# Substitutions in a minibinder against a Cytophagales HEPN domain-containing protein

Target sequence: MYDQKVNTTFDQADELFRIAQEELCKPEEDVVPYMVCRNAFKSVNKYLTAFLLKHGMDIHASMSLEVLLDACRQIDPAFNELNLNLLYSTGEKEDVWMDMGTVNEYIALAKQTRQMVGQEE

Starting binder sequence: NHELLREVERALEGSGVDPERFSVRAILRFAIAFILDRLDAIDDPREQVAVVDRFASELIEAYGEEAFGRDFRELAAERDRARAQ

A model of the two together, with the target as the first chain:
Amino acid sequence: MYDQKVNTTFDQADELFRIAQEELCKPEEDVVPYMVCRNAFKSVNKYLTAFLLKHGMDIHASMSLEVLLDACRQIDPAFNELNLNLLYSTGEKEDVWMDMGTVNEYIALAKQTRQMVGQEE
Amino acid sequence: NHELLREVERALEGSGVDPERFSVRAILRFAIAFILDRLDAIDDPREQVAVVDRFASELIEAYGEEAFGRDFRELAAERDRARAQ
Repeated sequence: MYDQKVNTTFDQADELFRIAQEELCKPEEDVVPYMVCRNAFKSVNKYLTAFLLKHGMDIHASMSLEVLLDACRQIDPAFNELNLNLLYSTGEKEDVWMDMGTVNEYIALAKQTRQMVGQEE
Repeated sequence: NHELLREVERALEGSGVDPERFSVRAILRFAIAFILDRLDAIDDPREQVAVVDRFASELIEAYGEEAFGRDFRELAAERDRARAQ
């Protein structure tokens, strides 16, 4: 029986990503950039977690995104092409209303991460 | 007094947001999401509940129950799904 936790974690990442994308589709005056970026960030964390779980690694809730990505790169060098530096400061800044360029980069990075993690599905 | 709403206002001012460019709904949804994220940093469940109750009271006093209720429930449910394991 393959790991139910891996599938559940990936599905949670997909839900977070879907929520971020739906927020971005609202009328311009209704879009909350904070919610888009935050949910996209969380989805990336869950995608990388699912990848690591699939490869038998222990994951702690306190592991940073940077640590998760480094672990993924040790397993599959394709992750060297994934640059998540923009996301590392998420939640640490007082600036909670990102411009749309930044919002779109968050979405693009979440999409890229999903594609890398889901390539063997 | 509206201590939690003042935290939200400070965050918006720090970001340079012009609230007139956005719907009241968008600002309210931000406020709810912003405060709910702060709950994730609180270890004590009793303190979490106290913050939620205070913030709900502040929102009702400021905007009325009908204006906030659906958005608050939706964002709280979203937070709970994200925390589920």

Every structure and outcome below was inferred from computational predictions of the interface, not measured.

## S15R + R29K

S15R + R29K scored far below the starting design, which remained the incumbent. Binder S15 had hydrogen-bonded from a loop to the backbone of target V96 and W97, while R29, in binder helix 2, formed a salt bridge with target E23. Lysine kept the charge, whereas arginine may have crowded the loop, but the variant had no reliable pose to confirm this.

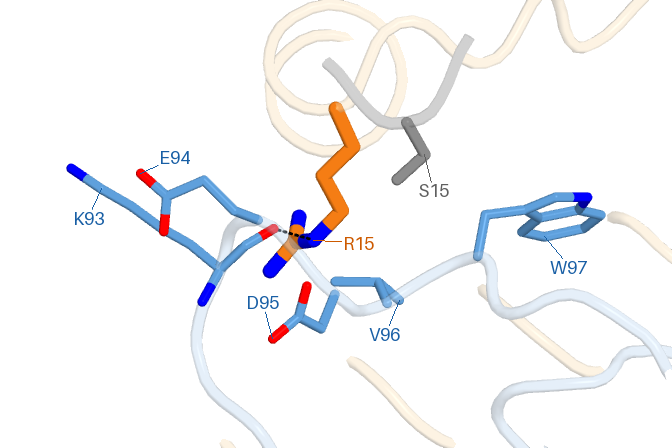
S15R is shown near target V96 and W97, with the old side chain gray, the new one orange and target residues blue. Only one of the repeated predictions is pictured each time, with dashes for its possible hydrogen bonds; only those that persist from model to model count as bonds in the text.

## A11I + F34R

A11I + F34R brought a large predicted gain and became the incumbent. In binder helix 1, position 11 moved its packing from target V96 to E94. In helix 2, binder R34 lost phenylalanine's contact with target V96 but still lay against target Y34, adding a hydrogen bond to it and a salt bridge to target E94. These polar partners plausibly suited arginine, although the pose shifted and neither substitution was tested alone.

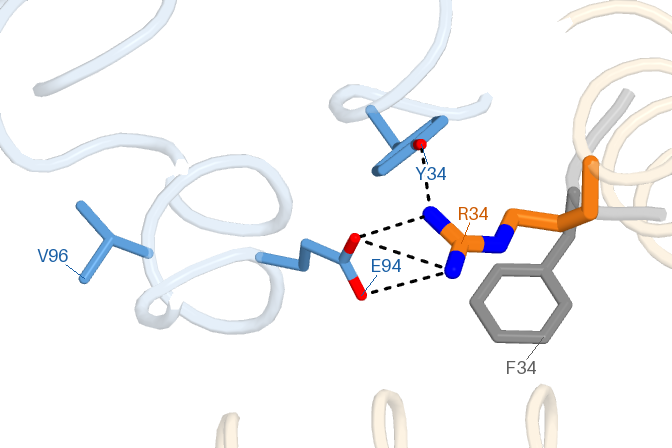
F34R is shown with target Y34, E94 and V96.

## L12Q + D40E

A large predicted loss followed L12Q + D40E. Binder L12 had rested against target M98, and binder D40 had paired with target K42. Glutamine made a hydrophobic contact polar, and glutamate lengthened a salt-bridging side chain. Either might explain why the variant could not be placed confidently.

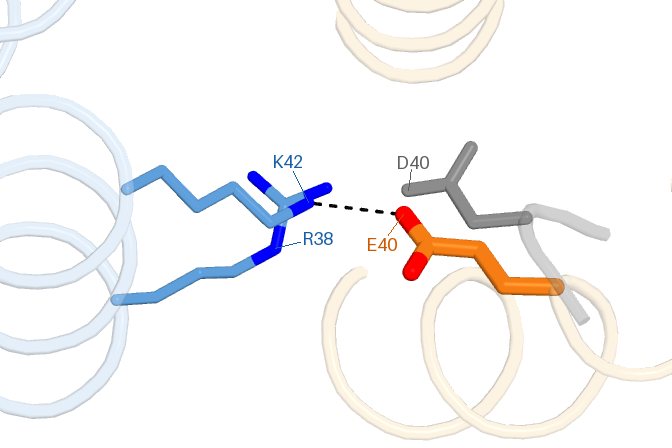
D40E appears beside target R38 and K42.

## L75H + R83N

L75H + R83N scored level with the incumbent and was not kept. In binder helix 4, H75 leaned on target M35, which leucine had only grazed, while position 83 exchanged a faint contact with target Q12 for one with target K46. Both sites seemed peripheral.

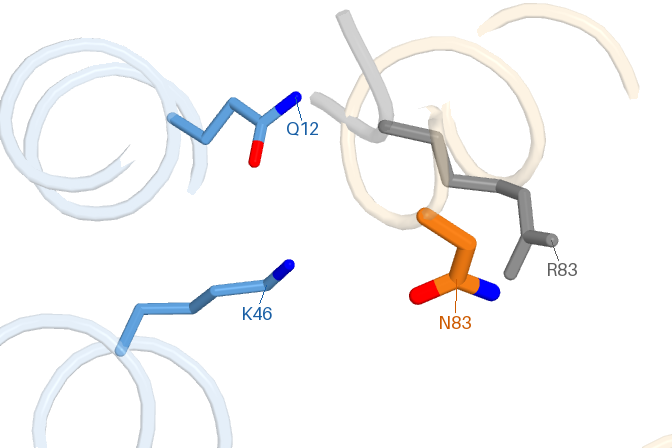
R83N is drawn with target Q12 and K46.

## F30A + A33Y

F30A + A33Y scored below the incumbent. In binder helix 2, F30 had packed against target V32, Y34 and M98, whereas alanine touched V32 and W97. Binder Y33 reached further than the alanine it replaced, adding contact with target Y34 and a hydrogen bond to target N39. Those additions may have been too little to offset the missing phenyl ring.

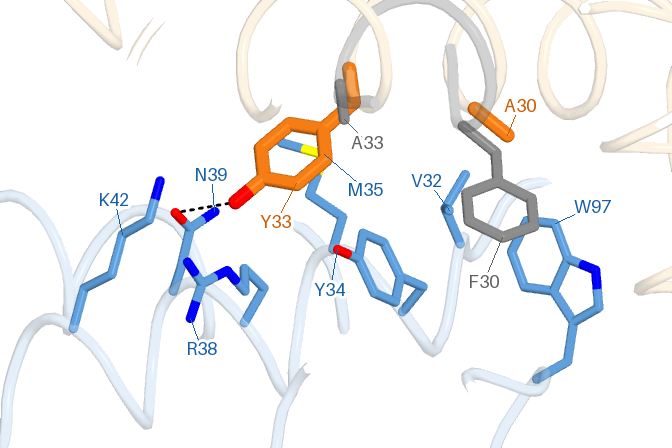
F30A and A33Y appear among target V32, Y34, M35, R38, N39 and W97.

## S15R + S23D

S15R + S23D was expected to hurt greatly, and no dependable pose emerged. Binder S15 had touched target D95 and M98. Binder S23, also in a loop, had made a backbone hydrogen bond with target E29 and another hydrogen bond to target D30. Aspartate could have repelled these acids, though S15R had already featured in a large loss.

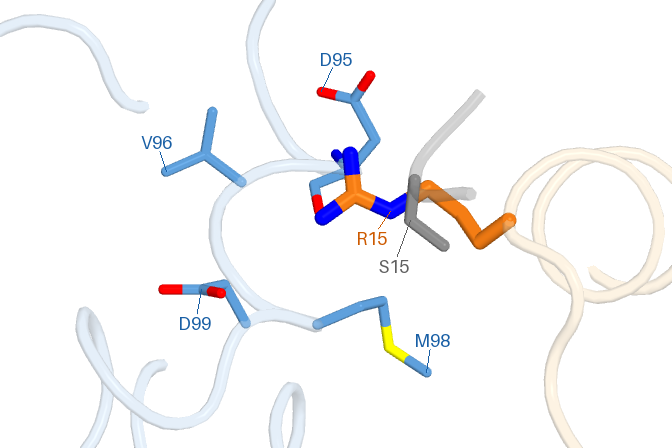
S15R is laid onto the earlier design's pose, near target D95, V96, M98 and D99.

## F22Y + Q48H

F22Y + Q48H scored above the incumbent and replaced it. Binder loop residue 22 kept its contact with target P33 and exchanged target M98 for V31 and V32. Position 48, in binder helix 3, had no consistent partner before or after, while the backbone of binder A84 gained a hydrogen bond to target Q12. The repacked aromatic ring offered a plausible explanation, but its effect was not isolated.

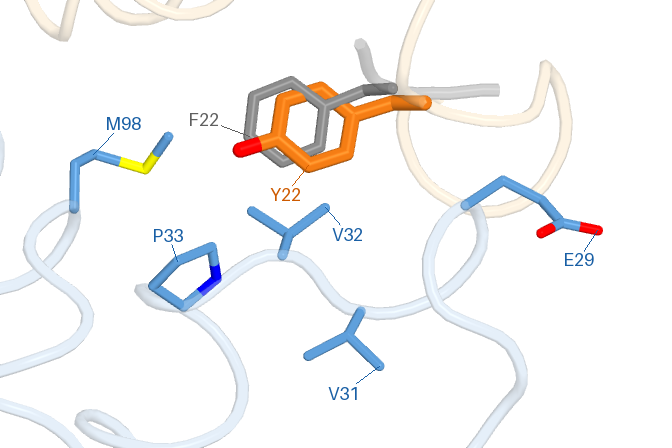
F22Y is shown with target E29, V31, V32, P33 and M98.

## S23E + L36M

With S23E + L36M came a large predicted loss and no trustworthy pose. Binder L36 had only brushed target R38, so suspicion fell on binder position 23, where a longer, negative side chain replaced the serine beside acidic target E29 and D30.

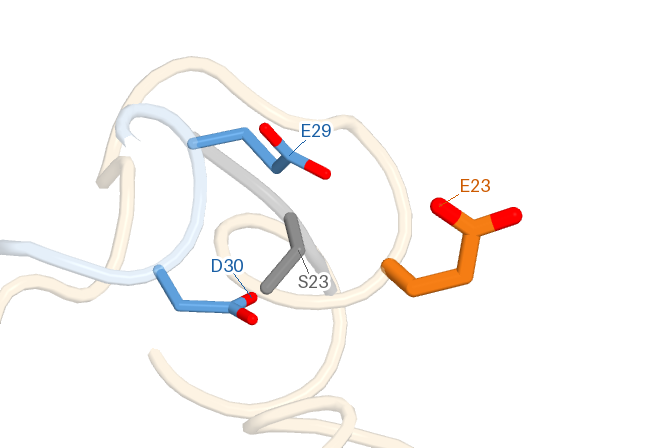
S23E is laid onto the earlier design's pose beside target E29 and D30.

## E7I + E78R

E7I + E78R scored far below the incumbent. Binder position 7 had no stable target contact in either form, but E78, in binder helix 4, had rested on target I19, and arginine did not. The pose shifted, breaking salt bridges from binder D40 to target K42 and from binder R81 to target E15. The loss may have reflected this wider rearrangement.

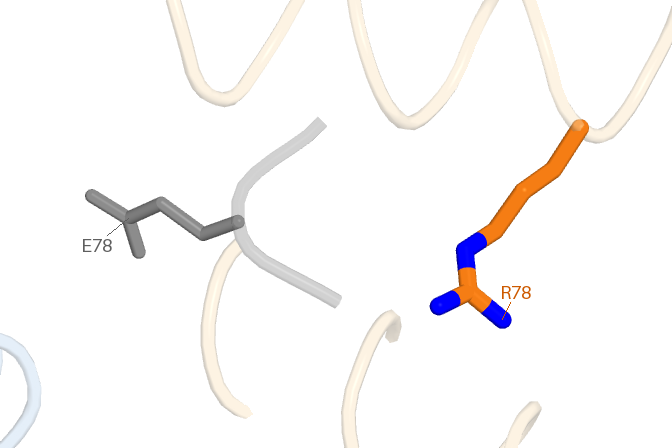
E78R is shown with the old binder laid onto the new pose and no target residue close enough to draw.

## F30H + A82R

F30H + A82R was expected to hurt. Binder H30 kept contact with target V32 and Y34, traded target M35 for W97 and hydrogen-bonded to the backbone of target D95. Binder R82 still touched target L16 but brought positive charge near target R38. Repulsion there, or a more polar ring in a hydrophobic site, could have outweighed the new bond.

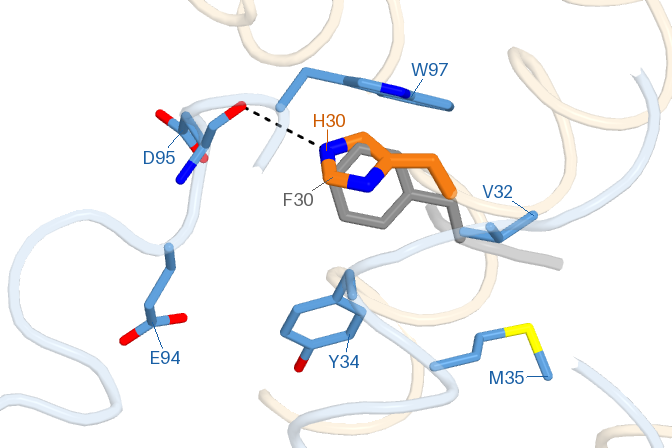
F30H appears among target V32, Y34, M35, D95 and W97.

## S23P + A82Q

S23P + A82Q produced a large predicted loss, leaving the pose uncertain. Proline lacks both serine's hydroxyl and its backbone NH, so it probably could not preserve the bonds to target E29 and D30. Glutamine also put a larger, polar group where binder A82 had met target L16.

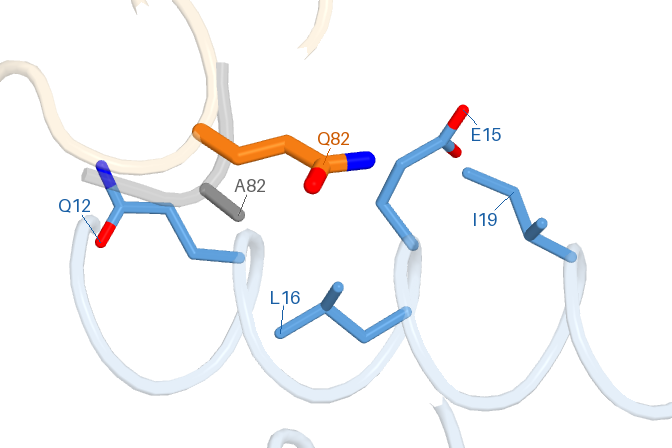
A82Q is drawn with target Q12, E15, L16 and I19.

## G16N + H48Q

G16N + H48Q gave a predicted gain and became the incumbent, undoing Q48H while retaining F22Y. Binder loop residue 16 still had no lasting target contact, but the restored binder Q48 now hydrogen-bonded to target R38. The pose shifted: binder P45, in helix 3, settled against target L16 and I19, while binder D40, E78 and R81 lost contacts. Since glutamine had occupied position 48 earlier without that bond, the gain may have depended on the new pose as a whole.

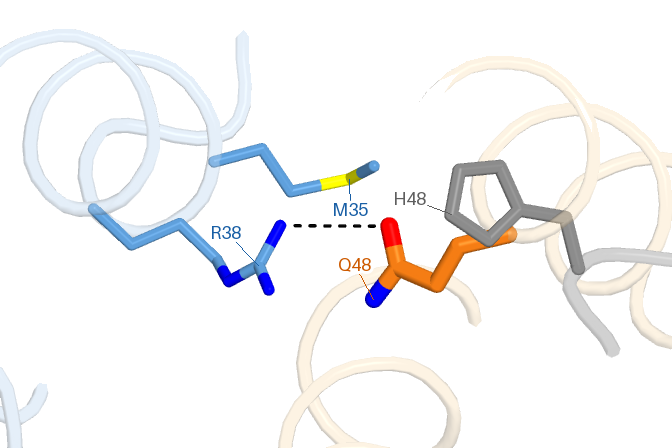
H48Q is shown near target M35 and R38, with the old binder laid onto the new pose.

## F30L + R46F

F30L + R46F scored far below the new incumbent and could not be docked with confidence. Binder F30 had nestled among target V32, Y34, V96 and W97, and binder R46, in helix 3, had formed salt bridges with target E15 and E22. The variant thus removed both an aromatic ring and a complementary charge, and either could have mattered.

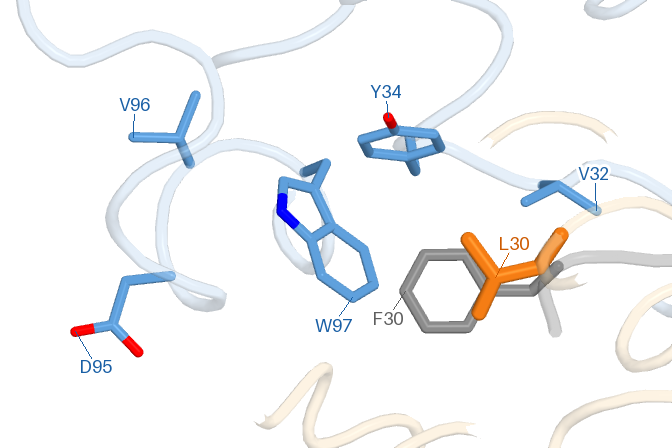
F30L is shown among target V32, Y34, V96 and W97.

## S23A + F30M

The prediction for S23A + F30M was a large loss, with no reliable pose. Alanine removed the binder hydroxyl suited to bonding with target D30. Methionine kept binder position 30 hydrophobic, but a flexible chain may have been a poor substitute for a flat ring against target Y34 and W97.

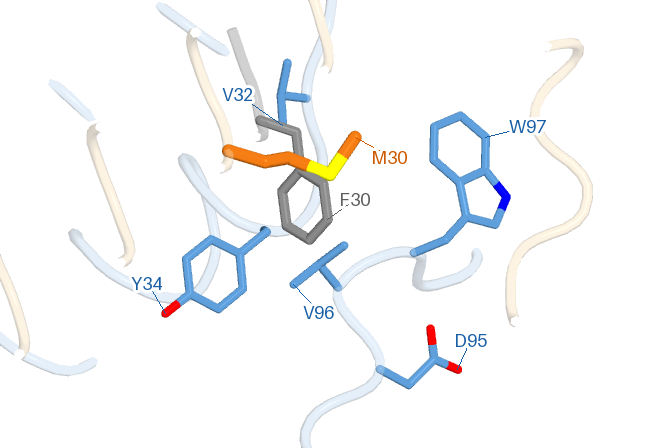
F30M appears with target V32, Y34, V96 and W97.

## R10M + R34Q

R10M + R34Q made essentially no predicted difference, and the incumbent stayed. Binder position 10 had no regular partner either way, and binder Q34 lay against target Y34 as arginine had. The earlier salt bridge to target E94 was already absent, suggesting that the charge was dispensable in this pose.

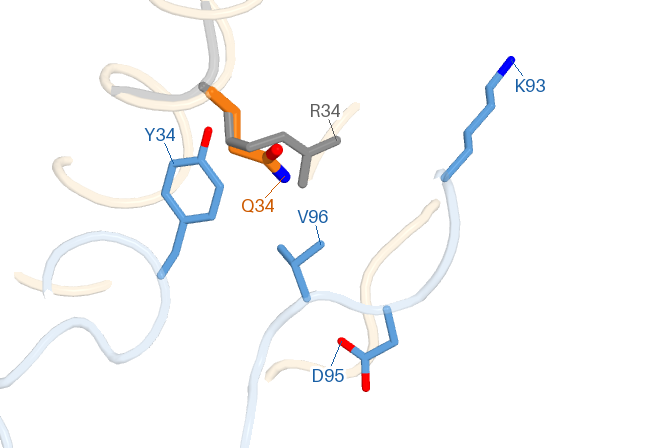
R34Q is drawn with target Y34, K93, D95 and V96.

## R34M + R46Q

R34M + R46Q was expected to hurt badly. Binder M34 only skimmed target Y34, and binder Q46 lost arginine's salt bridges to target E15 and E22 and its packing against target I19. The pose also moved. Because position 34 had just tolerated losing its charge, R46Q seemed the likelier cause, although methionine could have contributed.

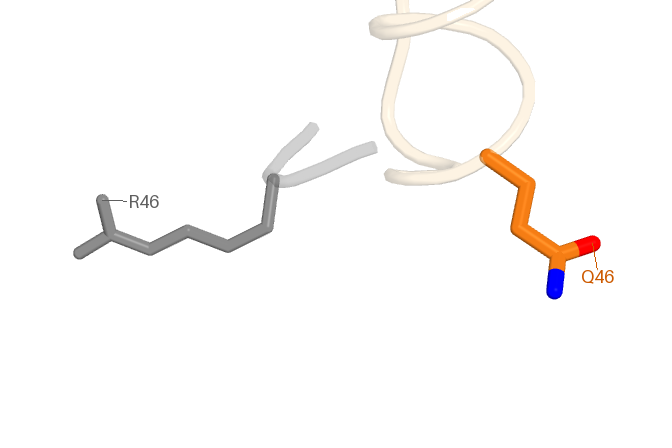
R46Q is shown with the old binder laid onto the new pose and no target residue within drawing distance.

## F30L + P45A

F30L + P45A fell far below the incumbent, and its placement was unresolved. Both substitutions trimmed binder packing surfaces, at F30 against the patch around target W97 and at P45 against target L16 and I19. Losing proline's rigidity might also have altered binder helix 3.

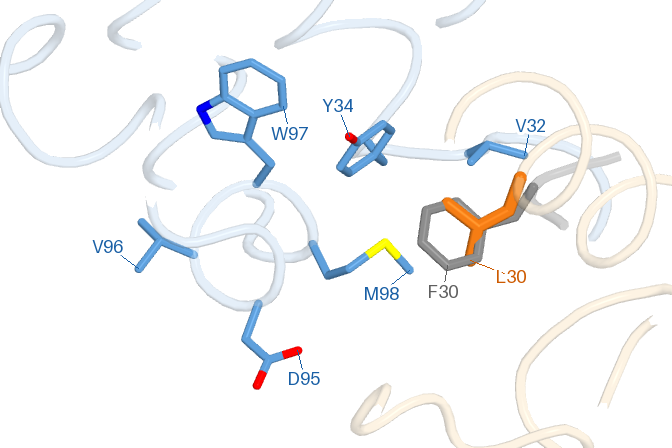
F30L appears beside target V32, Y34, V96, W97 and M98.

## R10N + F30L

A large predicted loss accompanied R10N + F30L, again without a credible pose. Binder R10 had no persistent target contact and had tolerated methionine, which pointed toward F30L. Leucine, though hydrophobic, probably could not reproduce the ring's fit against target V32, Y34, V96 and W97.

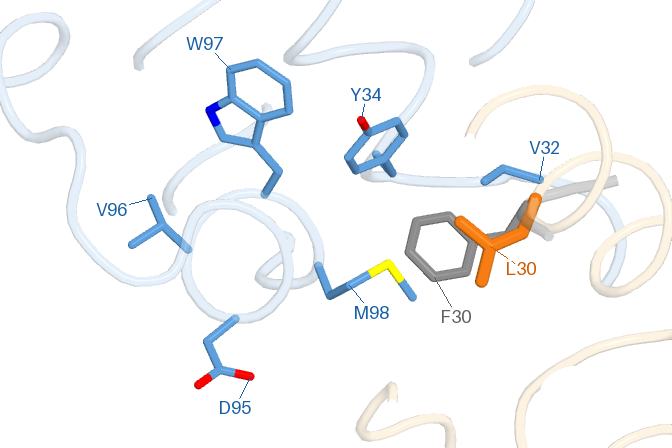
F30L is drawn with target V32, Y34, D95, V96, W97 and M98.

## F30N + D37N

F30N + D37N scored far below the incumbent. Binder N30 touched target V32 and W97 but lost Y34 and V96. Binder N37, also in helix 2, kept a hydrogen bond to target Y34, but its salt bridge with target R38 became a hydrogen bond. The pose shifted and binder S23 lost its bonds to target E29, so the disruption apparently spread beyond the substituted sites.

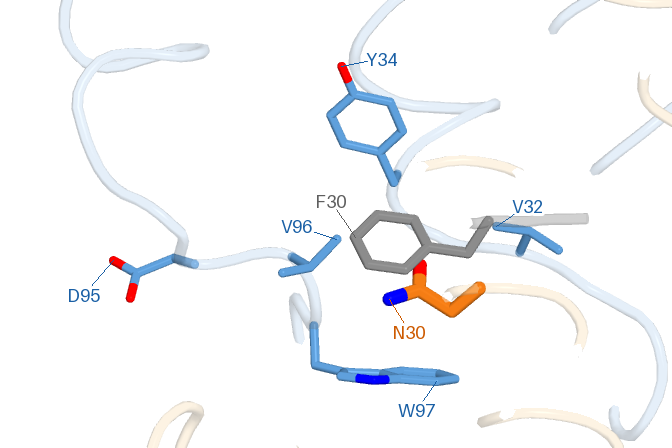
F30N is shown among target V32, Y34, V96 and W97.

## The final design and what the predictions favored

The best design carried A11I + G16N + F22Y + F34R and scored far above the start, with a confidently predicted interface.

Final binder sequence: NHELLREVERILEGSNVDPERYSVRAILRFAIARILDRLDAIDDPREQVAVVDRFASELIEAYGEEAFGRDFRELAAERDRARAQ

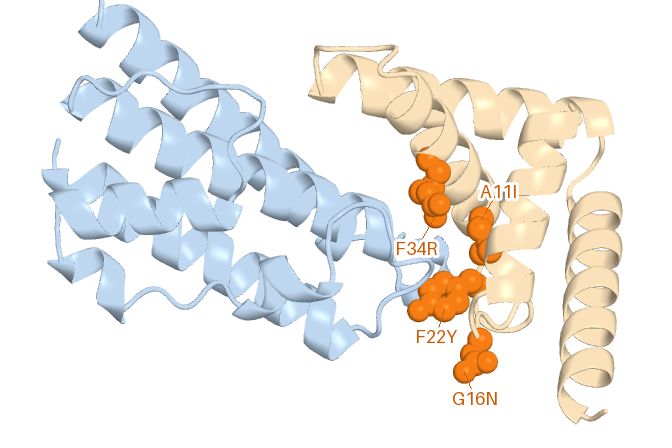
The whole final complex is shown with the target pale blue, the binder pale orange and side chains that differ from the start as orange spheres.

The predictions favored phenylalanine at binder position 30, against target V32, Y34, V96 and W97, and a small hydrogen-bonding serine at binder position 23, beside target E29 and D30. Every variant replacing either scored lower, although each carried a second substitution. Next to the serine, binder Y22 offered target W97 both an aromatic ring and a hydrogen bond.

Around this core, the favored design matched charges: binder R46 with target E15 and E22, binder R29 with target E23, and binder D37 with target R38. Binder Q48 also hydrogen-bonded to target R38, and binder P45 covered target L16 and I19. Binder position 34 accepted arginine or glutamine against target Y34.

On the binder, the predictions argued against aliphatic or polar replacements at 30, acids, proline or alanine at 23, a bulky arginine at 15, and loss of the positive charge at 46.